# A nanobody against a SagB/ThcOx family dehydrogenase

The nanobody covers a patch of a Bacteroidales SagB/ThcOx family dehydrogenase where strands, a helix and several loops meet. Leucines give this surface a hydrophobic character, while a glutamate on the helix and a lysine on a strand add opposite charges.

Target sequence: MIKKYRKSLMIMATLFSTLAGNAQPTALPAPEKTGGATIMEALWNRKACREFSDRSLTEQQLSNLLWAATGVNRPDEGKRTNATAVNMQEVSVYAVLPSGVCLYDHATHSLRKVANGDHRQLVAAGQDFVNDAPVSLVIVVDMGKFGDRQEMMRPMGAADAGIVAQNISLFCAATGLATVIRGTMDRKALQKLLGLKEGQEPLLNCPVGYARQH

Starting nanobody: QVQLQESGGGLVQAGGSLRLSCAASGHTLKDNPMGWFRQAPGKEREFVGAIWWNGGVTSYADSVKDRFTISRDNAKNTVYLEMNNLKPEDTAVYYCAAADEDRVSIRSEEDVAYWGQGTQVTVSS

Modelled complex:
Amino acid sequence: MIKKYRKSLMIMATLFSTLAGNAQPTALPAPEKTGGATIMEALWNRKACREFSDRSLTEQQLSNLLWAATGVNRPDEGKRTNATAVNMQEVSVYAVLPSGVCLYDHATHSLRKVANGDHRQLVAAGQDFVNDAPVSLVIVVDMGKFGDRQEMMRPMGAADAGIVAQNISLFCAATGLATVIRGTMDRKALQKLLGLKEGQEPLLNCPVGYARQH
Amino acid sequence: QVQLQESGGGLVQAGGSLRLSCAASGHTLKDNPMGWFRQAPGKEREFVGAIWWNGGVTSYADSVKDRFTISRDNAKNTVYLEMNNLKPEDTAVYYCAAADEDRVSIRSEEDVAYWGQGTQVTVSS
């Protein structure tokens, strides 16, 4: 109510607020669970790519990519494509697009709006090639889920982020997309933008697109 | 208070092209997902396509994929549907649609917050 009441009086203030928590989920199309290169072909072809064309991904490609990263593949158990320490499932993926940011909801295979506008520079953190990618996946670990053992379990949380990043890398190699796994990003600005709580940390990111042809 | 008004409908021969426009008034829809539906006589209204709130991603029904293109011009508060290689089966009333700004896209009528009045497209053989 207060947010709506002040909308006309604080138009500029809405540029700094997130939409997380109140956004309605938008279903993605069902992931295509067949096709792509064999696992051995993907391993042969997987490499870092820092030069992207201006070609966009389709909605179906984004759906497949997000599912491959961290989607539910065992729905009866609620378990995901990526392993996590003690099945904590503490990893979340945000998609940073040229004019918006959304959160992938793995339980419903849907997206929730987080922010409007172009925030790719926060992921790039001075590495301009990231701004050329049609999407950057930001991998967030909720260390708070480890409770009192948060500091002891941080290496396992970091490993869990790496598992998601490698899923993304192999998926890209298998499907004709390109990516690189990065640690560089403006973490404090992203924590504010994404509305992250204490213990929720952006650890890795993957810009994804088509490799530039020379 | 949001009003969506379609224009550009009419009669066209099979294989022809037509561009529909949907002008919004009463509110700026630059952060709203937009889309198009159509209803042929005696049939249920069906999804044609949508453009995401940020304008970067589009989706289309299989029946129109590769023939129809959705775009938006936020400065004019307008969304477009370019229809190419039209077939008699494309004959329908076409409706512009918008979802609330808390959604990413439109999948079905449940997602729609605002409807246009519709514009007739007739494709003769």

Residues are numbered sequentially along each chain, without an antibody numbering scheme. Nothing here is measured: the structures are predictions, and every judgment about binding is drawn from them. Each variant makes one edit to the running best, initially the starting nanobody, and is compared with it.

## CDR3 and the target's N-terminal region

Arg103Glu reverses the charge of a binder residue that lies against target Gln24 and hydrogen-bonds to the backbone of target Pro25. The modelled interaction gets much weaker, and no reliable binding arrangement emerges. Glutamate's side chain cannot donate that hydrogen bond, and its negative charge may suit this position poorly.

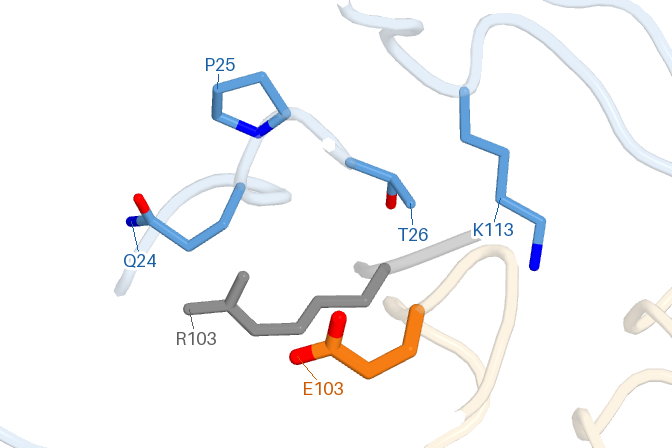
Arg103Glu, with the old side chain in gray, the new one in orange, and target Gln24, Pro25, Thr26 and Lys113 in blue. Each close-up shows one of several predicted models, with close polar atoms joined by dashes; only those that persist from model to model count as bonds in the text.

Val104Gln changes the neighbouring binder residue, which touches target Thr26 and Leu111 and hydrogen-bonds to Thr26 through its backbone. This edit is predicted to impair binding severely, leaving the nanobody's placement uncertain. A flexible, polar amide probably lacks the nonpolar surface that this spot favors.

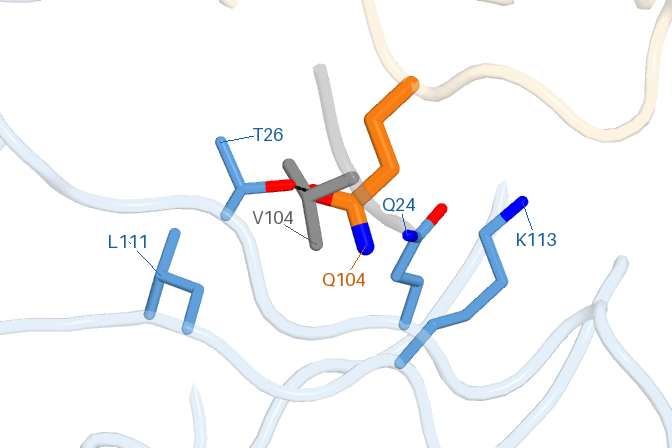
Val104Gln beside target Gln24, Thr26, Leu111 and Lys113.

## CDR2 on the strands

Trp53Glu replaces a binder ring that rests on target Leu97, Gly100, Cys102 and Lys113 and hydrogen-bonds to target Asn116. The predicted complex is far less stable, with no dependable docking position. The likely cause is that glutamate supplies neither the indole's broad face nor its hydrogen-bond donor, and brings a charge onto partly nonpolar ground.

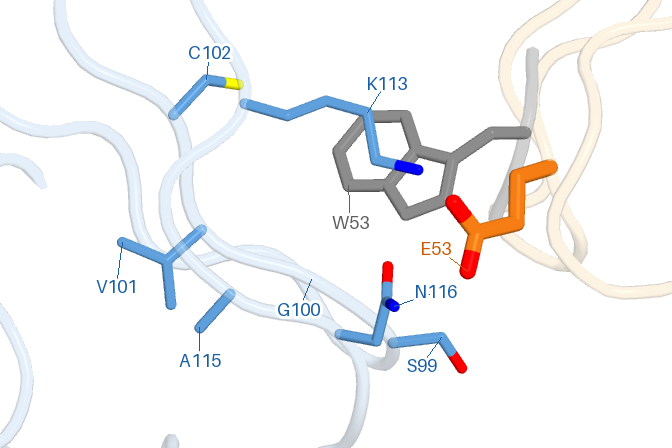
Trp53Glu laid onto the earlier design's pose, with target Gly100, Cys102, Lys113 and Asn116.

## Around the target's helical glutamate

Ser59Ala removes the hydroxyl from a binder serine that touches target Glu59. Predicted binding is essentially unchanged, and the edit is not kept. Alanine touches the same glutamate, suggesting that the hydroxyl contributes little.

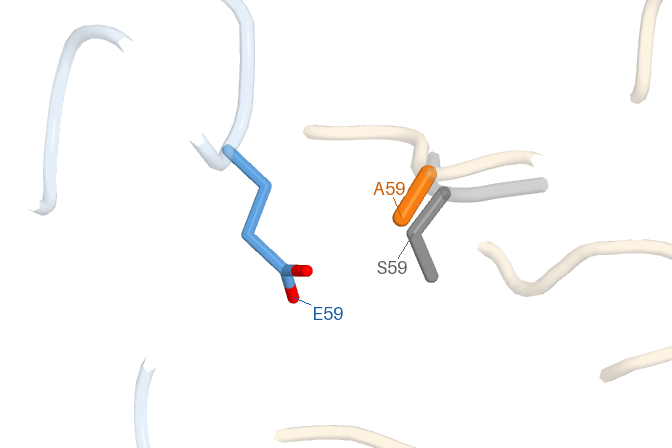
The binder's Ser59Ala edit next to target Glu59.

Arg107Ile puts a branched hydrocarbon in place of a CDR3 arginine that contacts target Pro29 and forms a salt bridge with target Glu59. It is predicted to destabilize the complex greatly, so the starting nanobody remains the running best. The variant cannot be placed with confidence, plausibly because isoleucine has neither the reach nor the charge to pair with the glutamate.

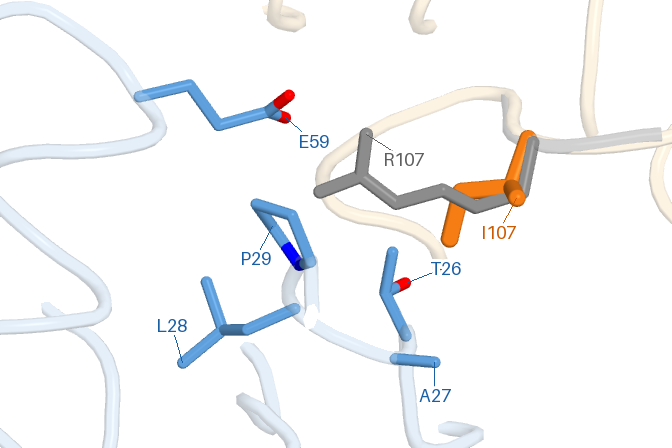
Arg107Ile superimposed on the earlier design's pose, near target Ala27, Pro29 and Glu59.

## The CDR2 turn and the loop at target Ser99

Asn54Ala shortens a binder side chain that leans on target Ser99. The modelled interaction gets stronger, and this variant becomes the running best. Alanine keeps that contact and also meets target Leu97, so a small nonpolar group may fit here more comfortably than an amide.

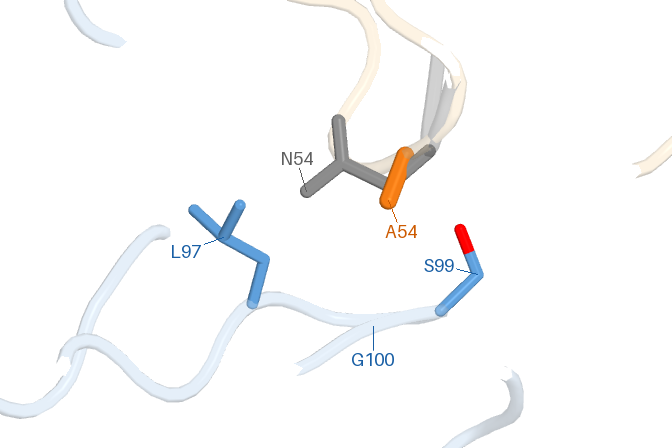
Asn54Ala with the old binder laid onto the new pose, alongside target Leu97, Ser99 and Gly100.

Gly55Tyr adds an aromatic side chain where the binder's backbone hydrogen-bonds to target Ser99. Predicted binding falls sharply, and the complex has no well-defined arrangement. The ring may crowd the target loop, or the turn may need a backbone shape that glycine adopts most easily.

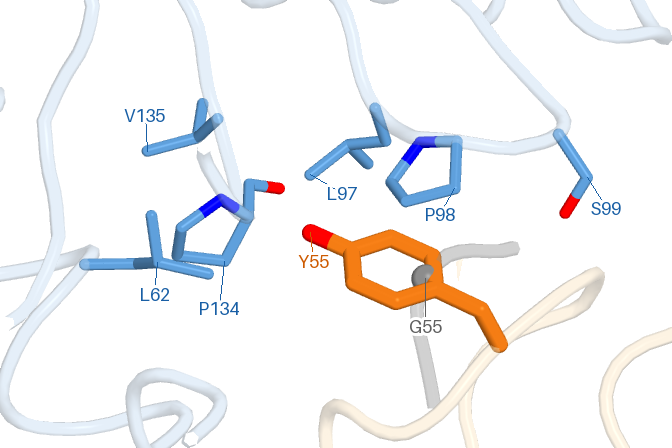
Gly55Tyr laid onto the earlier design's pose, among target Leu97, Pro98, Ser99 and Pro134.

Gly55His gives the same binder glycine, with its backbone bond to target Ser99, a smaller and more polar ring. The modelled interaction again gets much weaker, without a trustworthy pose, and glycine stays. This suggests that the difficulty extends beyond tyrosine's particular size and chemistry.

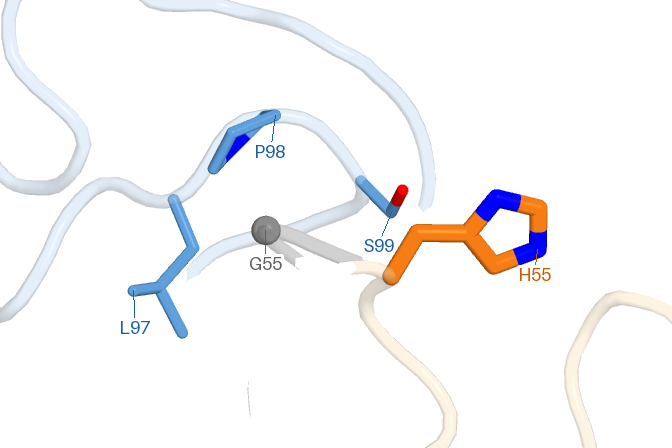
Gly55His near target Leu97, Pro98 and Ser99.

## CDR3 beside target Lys113

Arg103Lys keeps the positive charge of a binder residue that, in the running best, only grazes target Gln24, Pro25, Thr26 and Lys113. The edit is predicted to improve binding greatly and is carried forward with Asn54Ala.

The lysine's backbone hydrogen-bonds to target Lys113, and the nanobody shifts. Binder Ala54 gains backbone hydrogen bonding to target Ser99 and contact with target Gly100. Meanwhile, binder Asp31 and Val104 lose their backbone bonds to target Lys113 and Thr26, respectively, and binder Val57 leaves target Leu62. The benefit may come from this overall reseating, since the new bond at position 103 does not use its side chain.

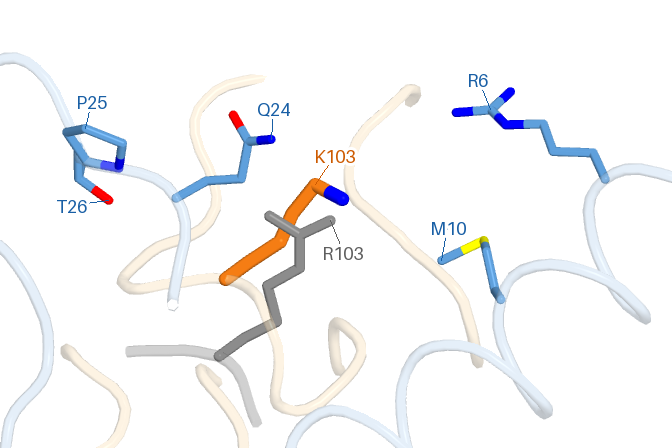
Arg103Lys with target Arg6, Met10, Gln24, Pro25 and Thr26.

## Backbone contacts in CDR2 and CDR3

Gly56Arg introduces a long, charged side chain where the binder's backbone hydrogen-bonds to that of target Leu57. A large loss of stability is predicted, and no convincing bound position is found. Such close approach of the main chains may leave too little room for arginine.

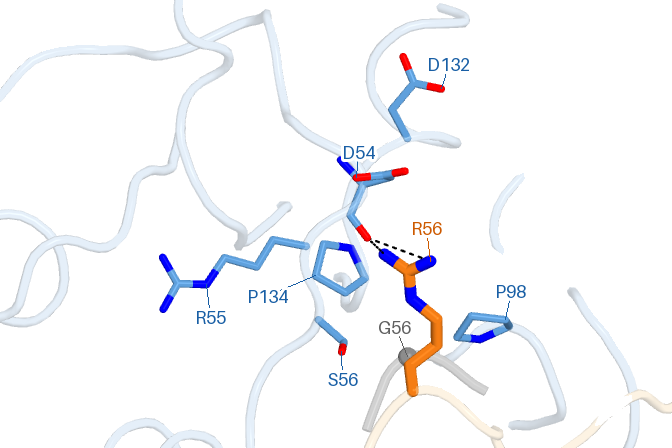
The binder's Gly56Arg edit amid target Asp54, Arg55, Ser56, Pro98 and Pro134.

Glu101Asn shortens and neutralizes a CDR3 residue whose backbone bonds to target Lys113. The modelled interaction becomes far weaker. That bond survives, but the nanobody moves, and binder Ala54 loses its hydrogen bonding to target Ser99 and its contact with target Gly100. Glutamate may support the favorable orientation indirectly, though its own contacts do not show how.

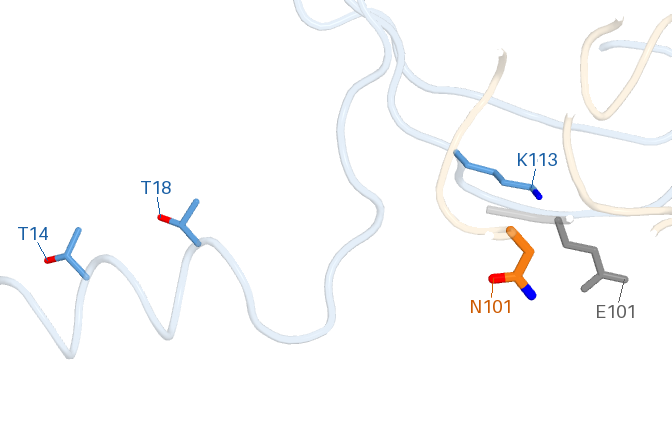
Glu101Asn with target Thr14, Thr18 and Lys113.

## Between the target's helix and neighbouring loops

Val57Phe enlarges a binder side chain that sits against target Glu59. It is predicted to impair binding heavily. The ring spreads over target Leu57, Thr58, Glu59, Leu62 and Leu97, and in the shifted complex binder Asp31 bonds to target Lys113 while binder Trp53 engages target Ser99. However, binder Trp52 loses target Leu28, and binder Trp53 and Ala54 lose target Leu97. The added contacts apparently displace more valuable ones.

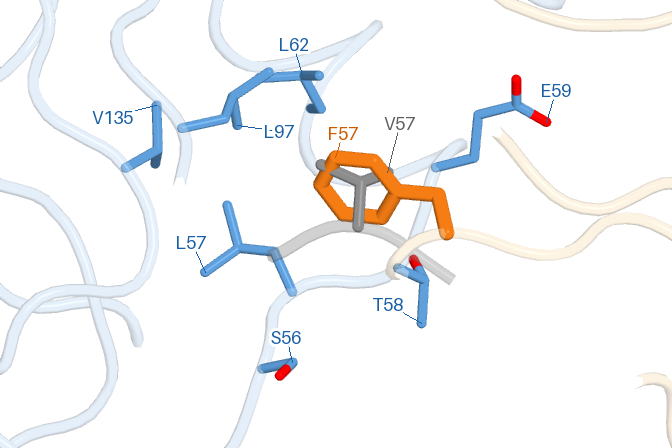
Val57Phe against target Leu57, Thr58, Glu59, Leu62 and Leu97.

Gly55Trp places the largest side chain on a binder glycine that now only brushes target Leu97, Pro98 and Ser99. The complex is predicted to be strongly destabilized, and its geometry is unresolved. As with tyrosine and histidine, crowding or strain in the turn is a reasonable explanation.

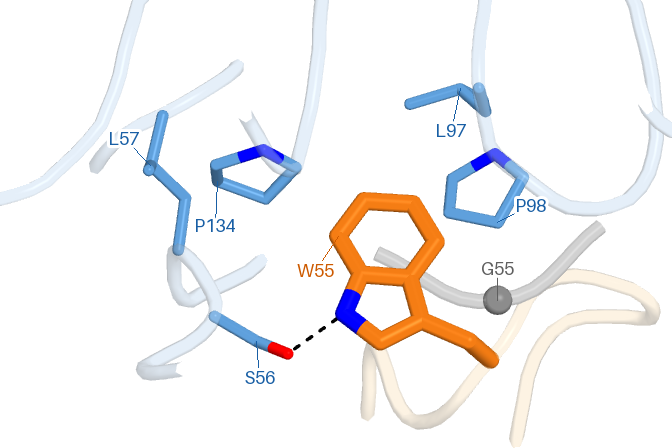
Gly55Trp surrounded by target Ser56, Leu57, Leu97, Pro98 and Pro134.

Ser105Thr adds a methyl group to a CDR3 residue in marginal contact with target Glu59. This is predicted to stabilize the complex, and the edit joins the running best. Threonine's contact is just as marginal, and binder Trp52 loses its hydrogen bond to that glutamate, so the contacts do not explain the gain.

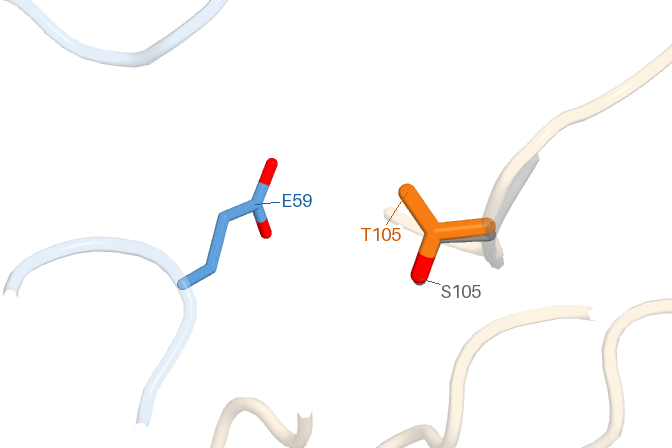
Ser105Thr beside target Glu59.

Val57Arg brings a positive charge to the binder position where valine touches target Glu59. The modelled interaction gets much weaker. Arginine hydrogen-bonds to the backbone of target Leu57 and touches the glutamate without forming a salt bridge. The nanobody shifts, separating its Trp52 from target Leu28 and its Trp52 and Trp53 from target Leu97. As with phenylalanine, extra bulk seems to unseat the tryptophans.

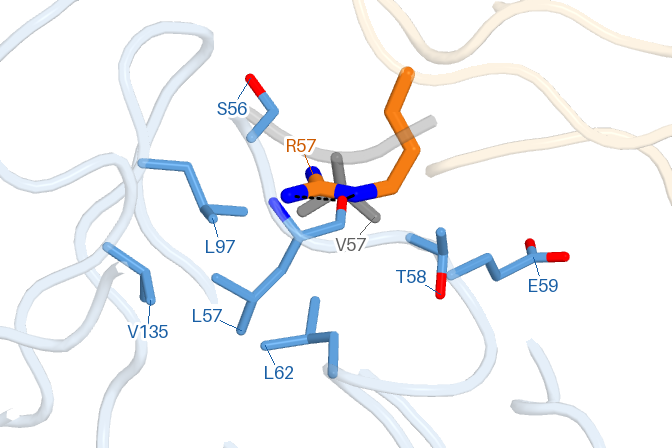
Val57Arg near target Leu57, Glu59, Leu62 and Leu97.

## Contacts flanking the target's strands

Ala54Val enlarges a binder residue that nestles against target Leu97, Ser99 and Gly100, with its backbone hydrogen-bonded to that serine. Binding is predicted to suffer greatly, and the nanobody has no reliable placement. Since alanine also outperforms asparagine, the space probably suits only a small side chain.

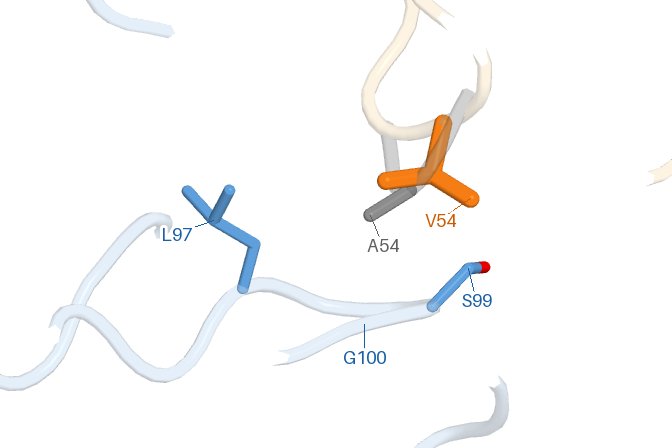
Ala54Val with target Leu97, Ser99 and Gly100.

Val104Tyr substitutes an aromatic ring for the binder valine, which now touches target Thr26 and Lys113. The modelled interaction stays about as strong, and valine is retained.

Tyrosine contacts target Gln24, Pro25, Thr26, Cys102, Arg112 and Lys113, hydrogen-bonding to the backbones of Gln24 and Lys113. Binder Arg107 gains a bond to target Thr26, but binder Trp52 loses target Leu97 and binder Trp53 loses target Val101. These changes may cancel out. Unlike glutamine, tyrosine offers a broad nonpolar face, which could explain why it is tolerated.

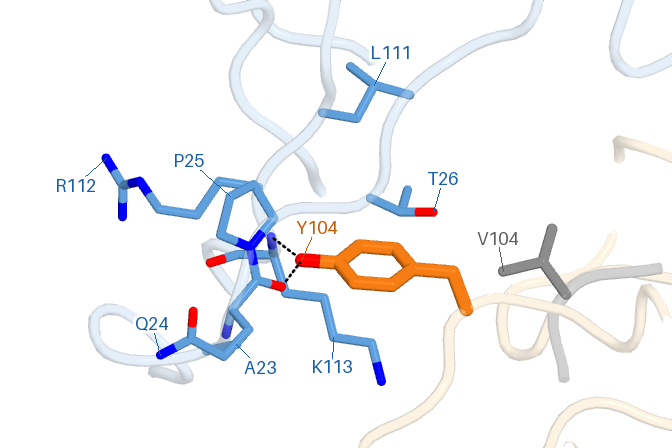
Val104Tyr among target Gln24, Pro25, Thr26, Arg112 and Lys113.

## The interface as a whole

The best design overall carries Asn54Ala, Arg103Lys and Ser105Thr. Its interface is modelled with confidence, and its predicted binding is far stronger than the starting nanobody's.

Final nanobody: QVQLQESGGGLVQAGGSLRLSCAASGHTLKDNPMGWFRQAPGKEREFVGAIWWAGGVTSYADSVKDRFTISRDNAKNTVYLEMNNLKPEDTAVYYCAAADEDKVTIRSEEDVAYWGQGTQVTVSS

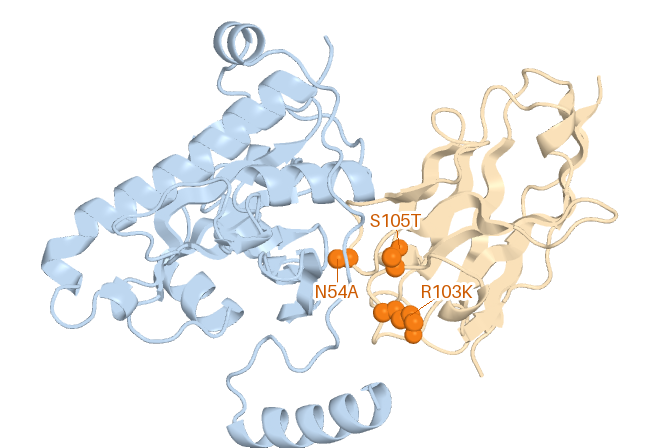
The whole final complex, with the target in pale blue, the binder in pale orange and the side chains that differ from the start as orange spheres.

The predictions favor an aromatic CDR2 core, with binder Trp52 on target Leu28, Leu62, Leu97 and Leu111, and binder Trp53 across the strands, bonded to target Asn116. The case for Trp52 rests on its contacts, since it is never edited. Beside this core, they favor small binder residues that let the backbones meet: alanine at 54, glycine at 55 and 56, and compact valine at 57.

In CDR3, the favored pattern is glutamate at 101, lysine at 103, a side chain with nonpolar surface such as valine or tyrosine at 104, threonine at 105, and arginine at 107 to pair with target Glu59. Binder position 59 accepts serine or alanine.

The predictions argue against glutamate at binder positions 53 and 103, asparagine at 101, glutamine at 104, giving up the salt bridge at 107, and added bulk from 54 through 57. New contacts are not expected to help when they pull the binder's tryptophans off the target's leucines.